# Fitting a minibinder to a helical surface on a DUF222 protein

Let's begin with the surface to be covered. On our target, a DUF222 domain-containing protein from Mycolicibacterium, neighboring helices present a patch of leucines and aromatic rings, edged with charged side chains.

Here is the target: MQLPHLPASDDPAGIARVADAEQGAYFRRLLVSELAEVDARVTEVRDRIGHSLARGAFFEAGRARAQLEDDEQDKRTITRLLYALDRRFIPVAGPRVTAQRAVSDAASRCR

And here is our starting minibinder, 82 residues long: SRRELFELFFEVIGLLRRRRPGRVVPLKITPDGEIYLLLAEGPERPDPEGASESFRAAAAIEGEWVRAEVEEAYRRVMRALA

A model of the two together, with the target as the first chain:
């Protein structure tokens, strides 16, 4: 998908707004990917903790718990950052107030 | 505000650097104080044409190119946005 329009080169503030929005979208995609990777690791580490405890390997379980705490913190941080990005860059949807009128007009045009 | 937005961007950069080290933060600073944070490429490249359009628009504006480590880039950005 291409940007709809870049401002003219003599509008630095407009160019900055577009660049900021593109940067936000790029970081959002990266954070979504990182969240998926962290979620997968959390599942793996929880399984390893259970296995270690069942075998009495308490030193190994302790190391895995420390890793789990780090991964859970990353997950919380990534989630907060995604929320903050979405709050700044998700456009407001159009008004919902004319939904019944729009349906009436669409039915008229279908004929 | 743009200052709050860049605080957020640098939190993201800090997280990503912890997980994927070696990232440099390229900036462009114009004579009138505008700042462009360039798109950083990761292992999964975004659409090159989309990234190229934003980069080329920023490159067409006269200004100083800076490539800095994360802490220095943050200080320069926050000073310029003060």
């Amino acid at each position: 998908m291409q940007l709809p329009h870049l401002p003219a080169s003599d509008d630095p503030a407009g160019i900055a707004r577009v660049a900021d929005a593109e940067q936000g979208a790029y970081f959002r995609r990266l954070l979504v990917s990182e969240l998926a990777e962290v979620d997968a690791r959390v599942t793996e580490v929880r399984d390893r903790i259970g296995h270690s405890l069942a075998r009495g390997a308490f030193f190994e379980a302790g190391r895995a718990r420390a890793q789990l705490e780090d991964d859970e913190q990353d997950k919380r941080t990534i989630t907060r950052l995604l929320y903050a990005l979405d709050r700044r860059f998700i456009p407001v949807a159009g008004p919902r107030v004319t939904a019944q009128r729009a349906v009436s007009d669409a039915a008229s045009r279908c004929r | 505000s743009r200052r709050e937005l860049f605080e957020l961007f640098f939190e993201v950069i800090g997280l990503l650097r912890r997980r994927r080290p070696g990232r440099v933060v390229p900036l462009k600073i114009t004579p009138d104080g505008e700042i462009y944070l360039l798109l950083a490429e990761g292992p999964e490249r975004p659409d090159p044409e989309g990234a190229s359009e934003s980069f080329r628009a920023a490159a067409a504006i006269e200004g100083e190119w800076v490539r800095a480590e994360v802490e220095e880039a943050y200080r320069r950005v926050m000073r310029a946005l003060a």

Every structure and outcome here is computed, and none has been tested at the bench. We compare each variant with the current lead, the best design up to that point.

## The first helix and its surroundings

We start with E11V+L37M, which ranks lower. Binder E11 forms a salt bridge with target R80, whereas valine keeps only the contact with target L81. M37 lets go of target Q23, and the binder shifts. Either loss could be responsible.

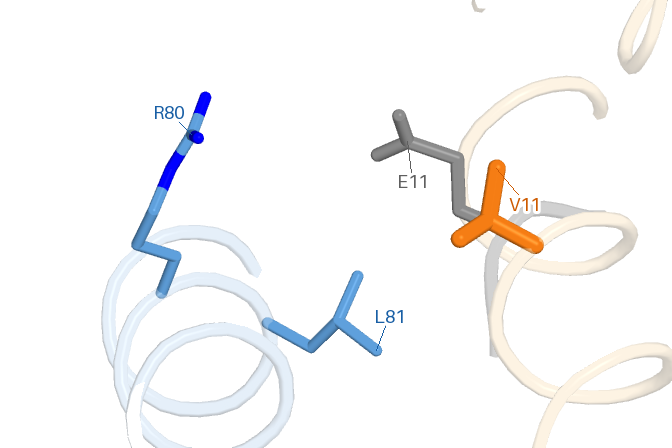
E11V beside target R80 and L81, with the old side chain gray, the new one orange and target residues blue. These views use one predicted model apiece and draw its polar contacts as dashes; a bond that most other predictions lack is treated as absent in the text.

I13Y+R20H is predicted to be tolerated, with no gain. Binder position 13 loses target F27. At position 20, salt bridges to target E34 and E37 give way to a hydrogen bond and packing with E34, which may compensate.

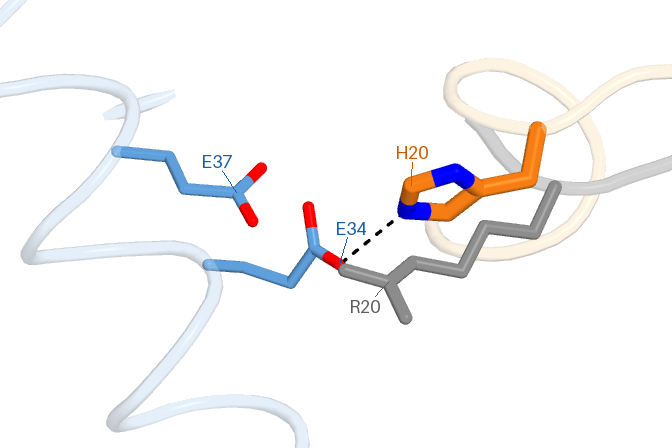
R20H with target E34 and E37.

E4D+L15V+A57F ranks about the same. The shorter D4 loses the salt bridge to target R88, and V15 keeps target I78 but drops L81. F57 finds no stable partner.

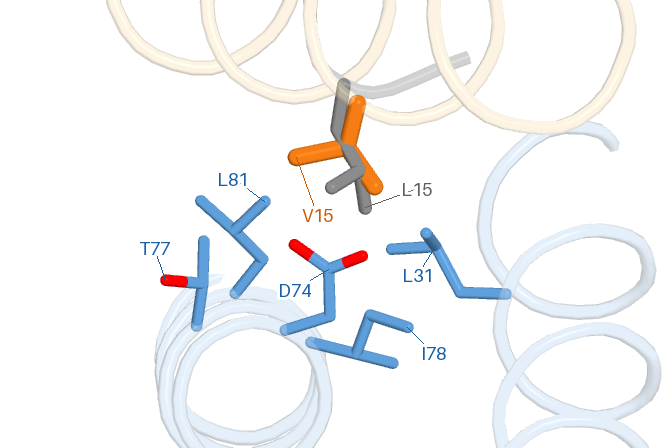
L15V among target L31, D74, T77, I78 and L81.

E49L+A57Y also leaves the ranking essentially unchanged. Neither new side chain settles against the target, and the old ones hardly engage it either.

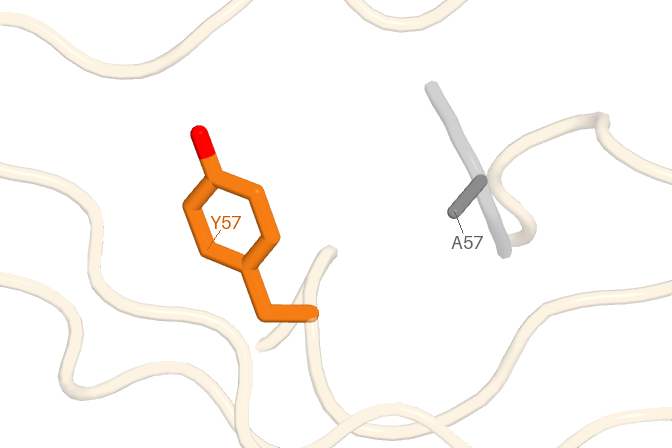
A57Y, with the old binder laid onto the new pose.

F9Y+A68V is predicted to bind more tightly and becomes the current lead. The ring at binder position 9 still lies against target Q23, G24 and F27, while tyrosine adds hydrogen bonds to the backbone of target D20 and G24. A hydroxyl anchoring an already packed ring is a plausible explanation, although V68, which has no steady target contact, could act indirectly.

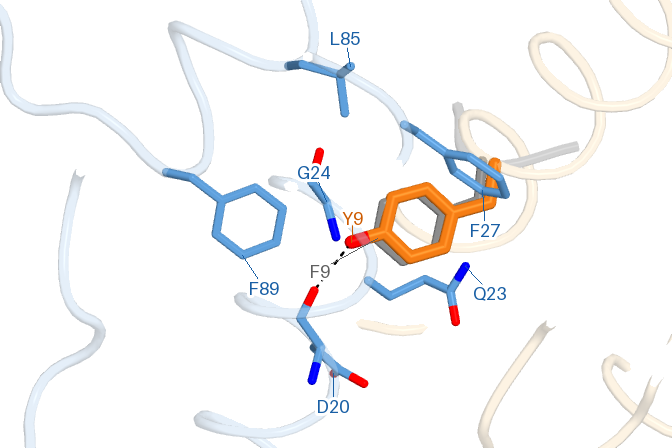
F9Y with target D20, Q23, G24, F27, L85 and F89.

## The flanking strand and charged rim

F6H+V25A+P26S performs about as well as the current lead in silico. The mutated positions give up target D20, F27, Q23 and Y26. The binder shifts, however, and its I35 picks up target Q23 and F27, perhaps offsetting the losses.

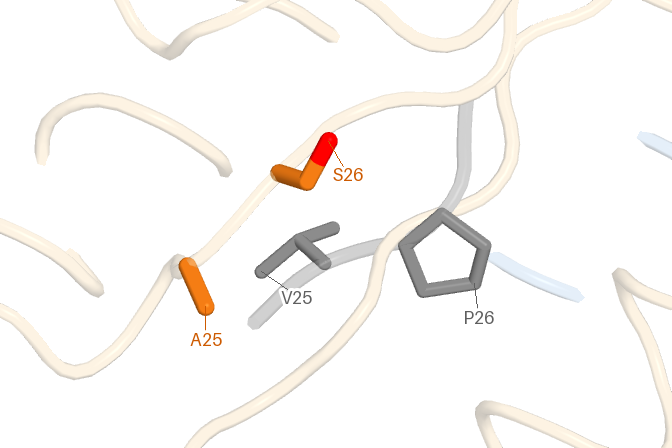
P26S and V25A, with the old binder laid onto the new pose.

R2N+R23M is predicted to be neutral. Binder position 2 loses its salt bridge to target D20, and position 23 leaves target L30. Again the binder resettles, with its L37 gaining a backbone hydrogen bond to target Q23 and contact with F27.

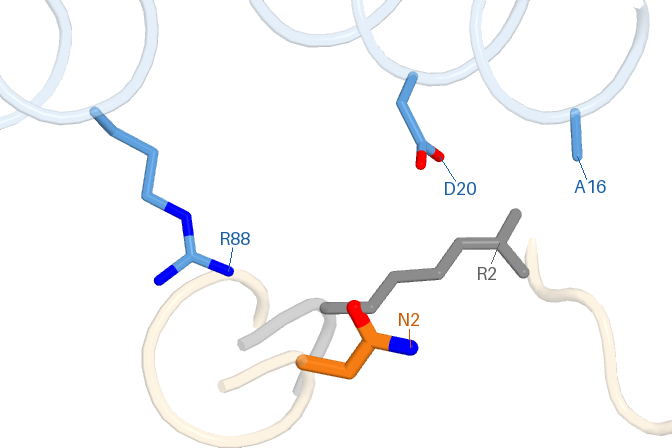
R2N near target A16, D20 and R88.

R19K+P31A+A57V is expected to be a weaker binder. Binder R19 bridges target E34 and D74, while lysine holds only D74 and sits near the positive target R41. Arginine's broad charged group may suit this acidic pair better. A31 has no steady contact, and V57's new packing against target L6 and I15 does not rescue the variant.

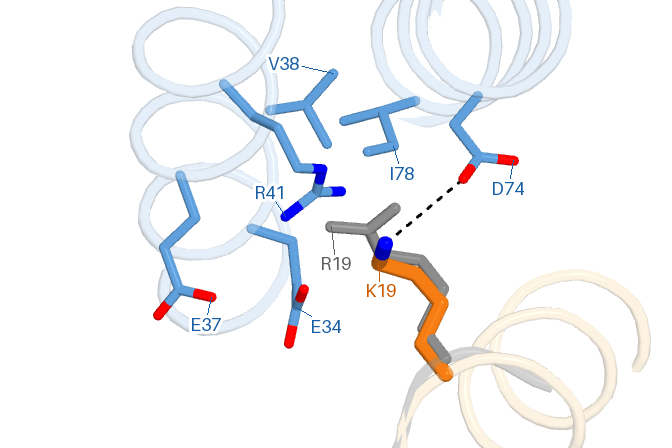
R19K with target E34, R41, D74 and their neighbors.

## The hydrophobic center

Y9K+L16F+V25T ranks far lower. No reliable bound arrangement emerges, so we have only the old contacts to go on. Lysine would put a charge where binder Y9 meets target F27 and L85. Phenylalanine might crowd target L30, and threonine would add polarity beside target F27. We cannot separate these effects.

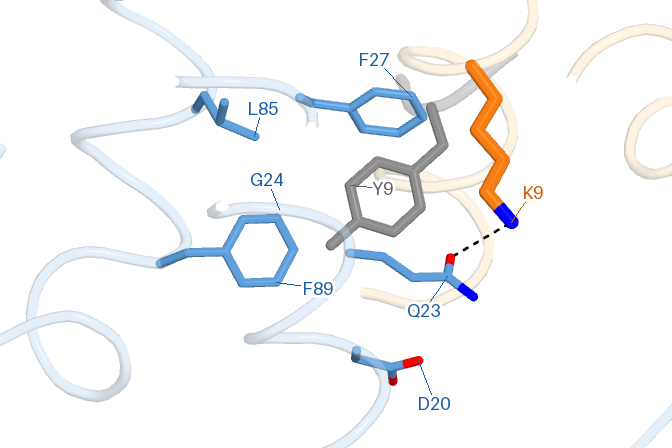
Y9K with target D20, Q23, G24, F27, L85 and F89.

I13V+L15V is predicted to bind more weakly. Binder V13 still touches target F27, and V15 keeps target L81 but loses I78. Shortening both probably loosens the packing, though L15V is tolerated in the earlier combination.

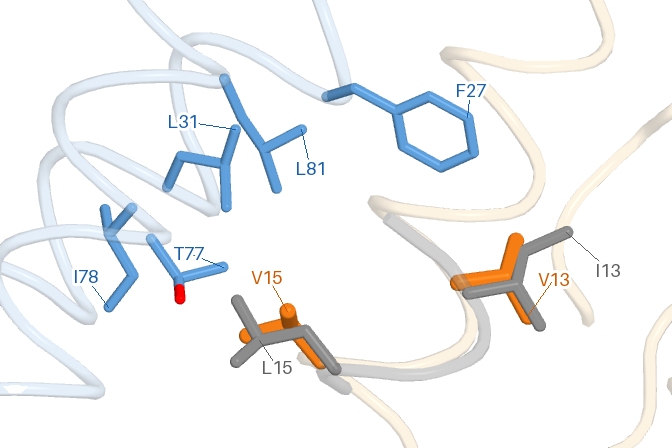
L15V and I13V with target F27, L31, T77, I78 and L81.

S1A+L8F underperforms by a wide margin in silico. Binder L8 rests on target A84 and L85, whereas the larger ring leaves A84 and reaches target F27, L31 and L81. The binder moves, losing hydrogen bonds from position 1 to target R88 and from Y9 to target D20. The extra bulk may be levering the helix out of place.

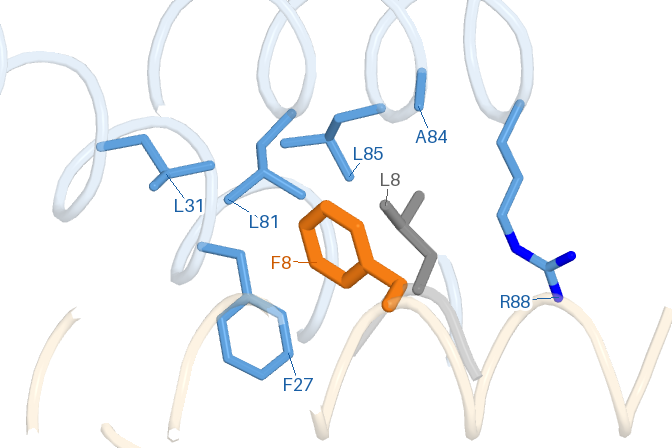
L8F among target F27, L31, L81, A84, L85 and R88.

## The loops, the second strand and their neighbors

P26Y+G50A+A51V ranks far higher and becomes the current lead. Binder A51 has no lasting contact, but valine lies against target Y26 and makes a backbone hydrogen bond with target R29, which A50 just grazes. Meanwhile, binder position 26 releases target Q23 and Y26, and the pose shifts. The loop's new foothold may explain the gain, though no variant isolates it.

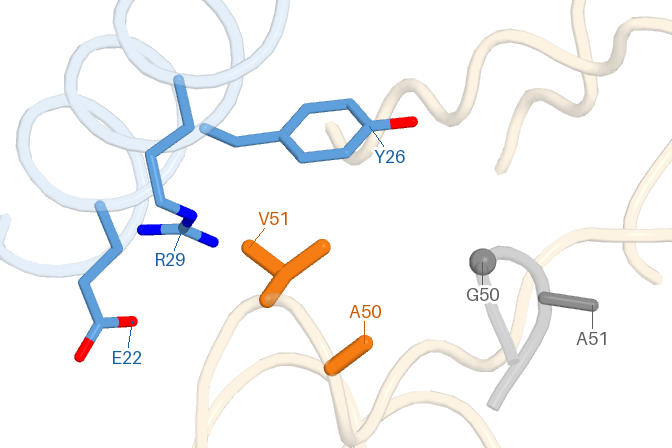
A51V and G50A near target E22, Y26 and R29, with the old binder laid onto the new pose.

E4N+R20P is predicted to be severely damaging, and the binder cannot be placed with confidence. In the current lead, E4 only brushes target R88, while R20 pairs with target E37. Proline is the likelier culprit, since it removes that charge and constrains the backbone just past the helix.

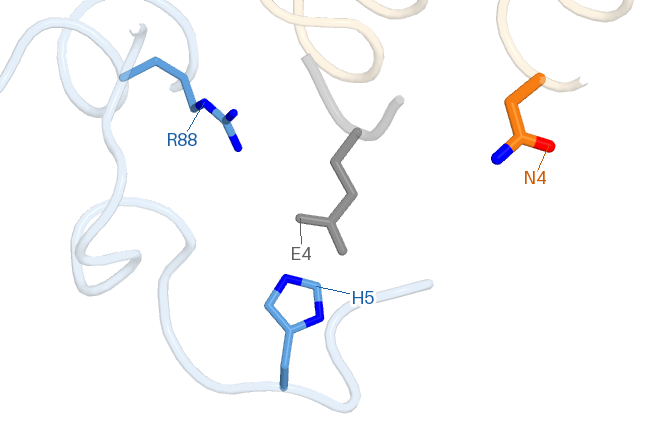
E4N near target H5 and R88, with the variant laid onto the earlier design's pose.

S1W+L37Q is expected to be a much weaker binder. W1 loses the backbone hydrogen bond with target R88. Binder L37 packs against target Q23 and F27 and has a backbone hydrogen bond with Q23, but glutamine only skims the surface as the pose shifts. A polar amide probably covers that aromatic ring poorly.

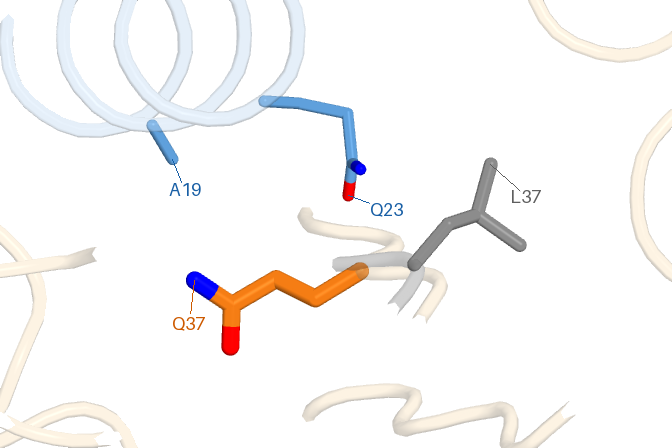
L37Q near target A19 and Q23, with the old binder laid onto the new pose.

L8I+Y9M ranks level with the current lead. Binder I8 preserves the contacts with target A84 and L85. M9 gives up tyrosine's hydrogen bonds but still covers target Q23 and F27, which suggests that those bonds are dispensable in this setting.

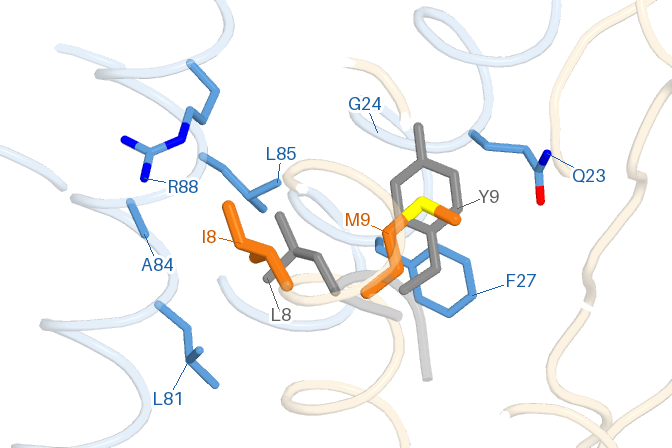
Y9M and L8I with target Q23, F27, A84, L85 and their neighbors.

R20I+L37S is predicted to bind more weakly. Binder I20 cannot keep the salt bridge to target E37, and little S37 leaves target F27 and scarcely reaches Q23. The binder shifts, and both losses may contribute.

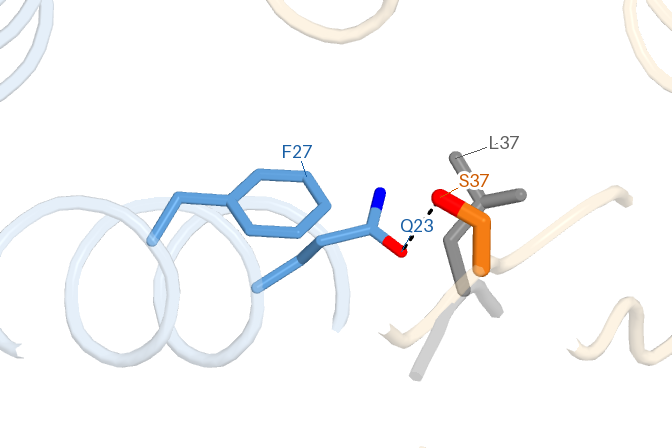
L37S near target Q23 and F27, with the old binder laid onto the new pose.

L39M+F55L is predicted to be tolerated, leaving the current lead in place. Binder M39 retains the backbone hydrogen bond with target Y26 and the packing against L30. L55 keeps target E22 and trades Q23 for Y26. Both substitutes appear to do much the same job as the originals.

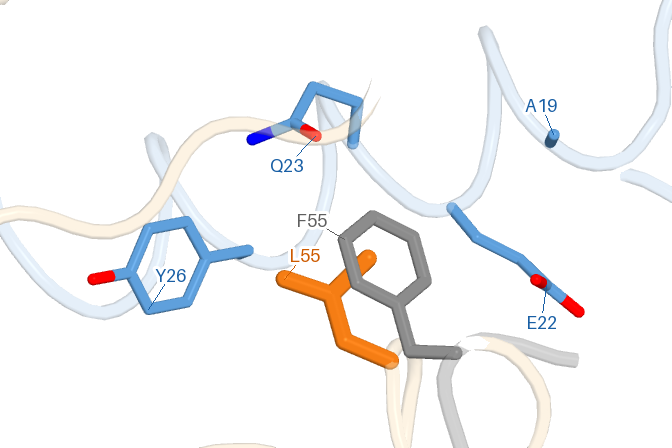
F55L with target A19, E22, Q23 and Y26.

## What this surface asks of a binder

Our best design carries F9Y+P26Y+G50A+A51V+A68V. It ranks far higher than the start, with a confidently predicted interface.

Here is its sequence: SRRELFELYFEVIGLLRRRRPGRVVYLKITPDGEIYLLLAEGPERPDPEAVSESFRAAAAIEGEWVRVEVEEAYRRVMRALA

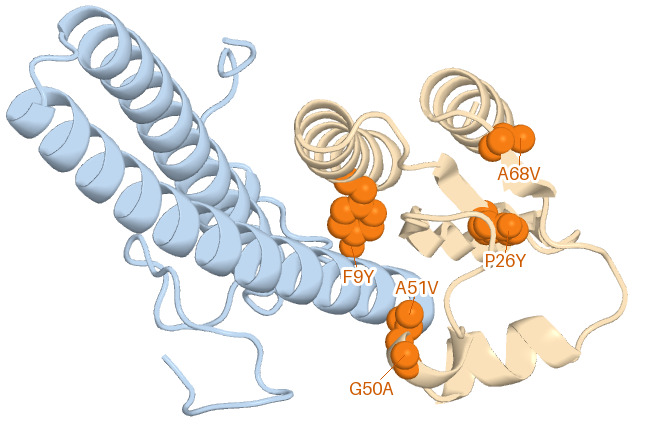
The final complex, with the target pale blue, the binder pale orange and side chains that differ from the start as orange spheres.

So what do the predictions favor? Because the mutations come in groups, each lesson is an inference. At the center, they favor a hydrophobic helix face, with binder positions 8, 9, 12, 13, 15 and 16 covering target F27, L30, L31, L81 and L85. Position 8 suits leucine or isoleucine, and position 9 suits tyrosine or methionine.

At the acidic rim, they favor arginine at binder position 19, between target E34 and D74, and a hydrogen bond donor such as arginine or histidine at 20. Alongside, they favor leucine at binder position 37, leucine or methionine at 39, and valine at 51 against target Y26.

The changes to avoid, on these predictions, are a bulky ring at binder position 8, a positive charge at 9, trimming 13 and 15 together, and proline or isoleucine at 20. Be wary, too, of replacing binder S1 or L37, since every variant that does so ranks lower.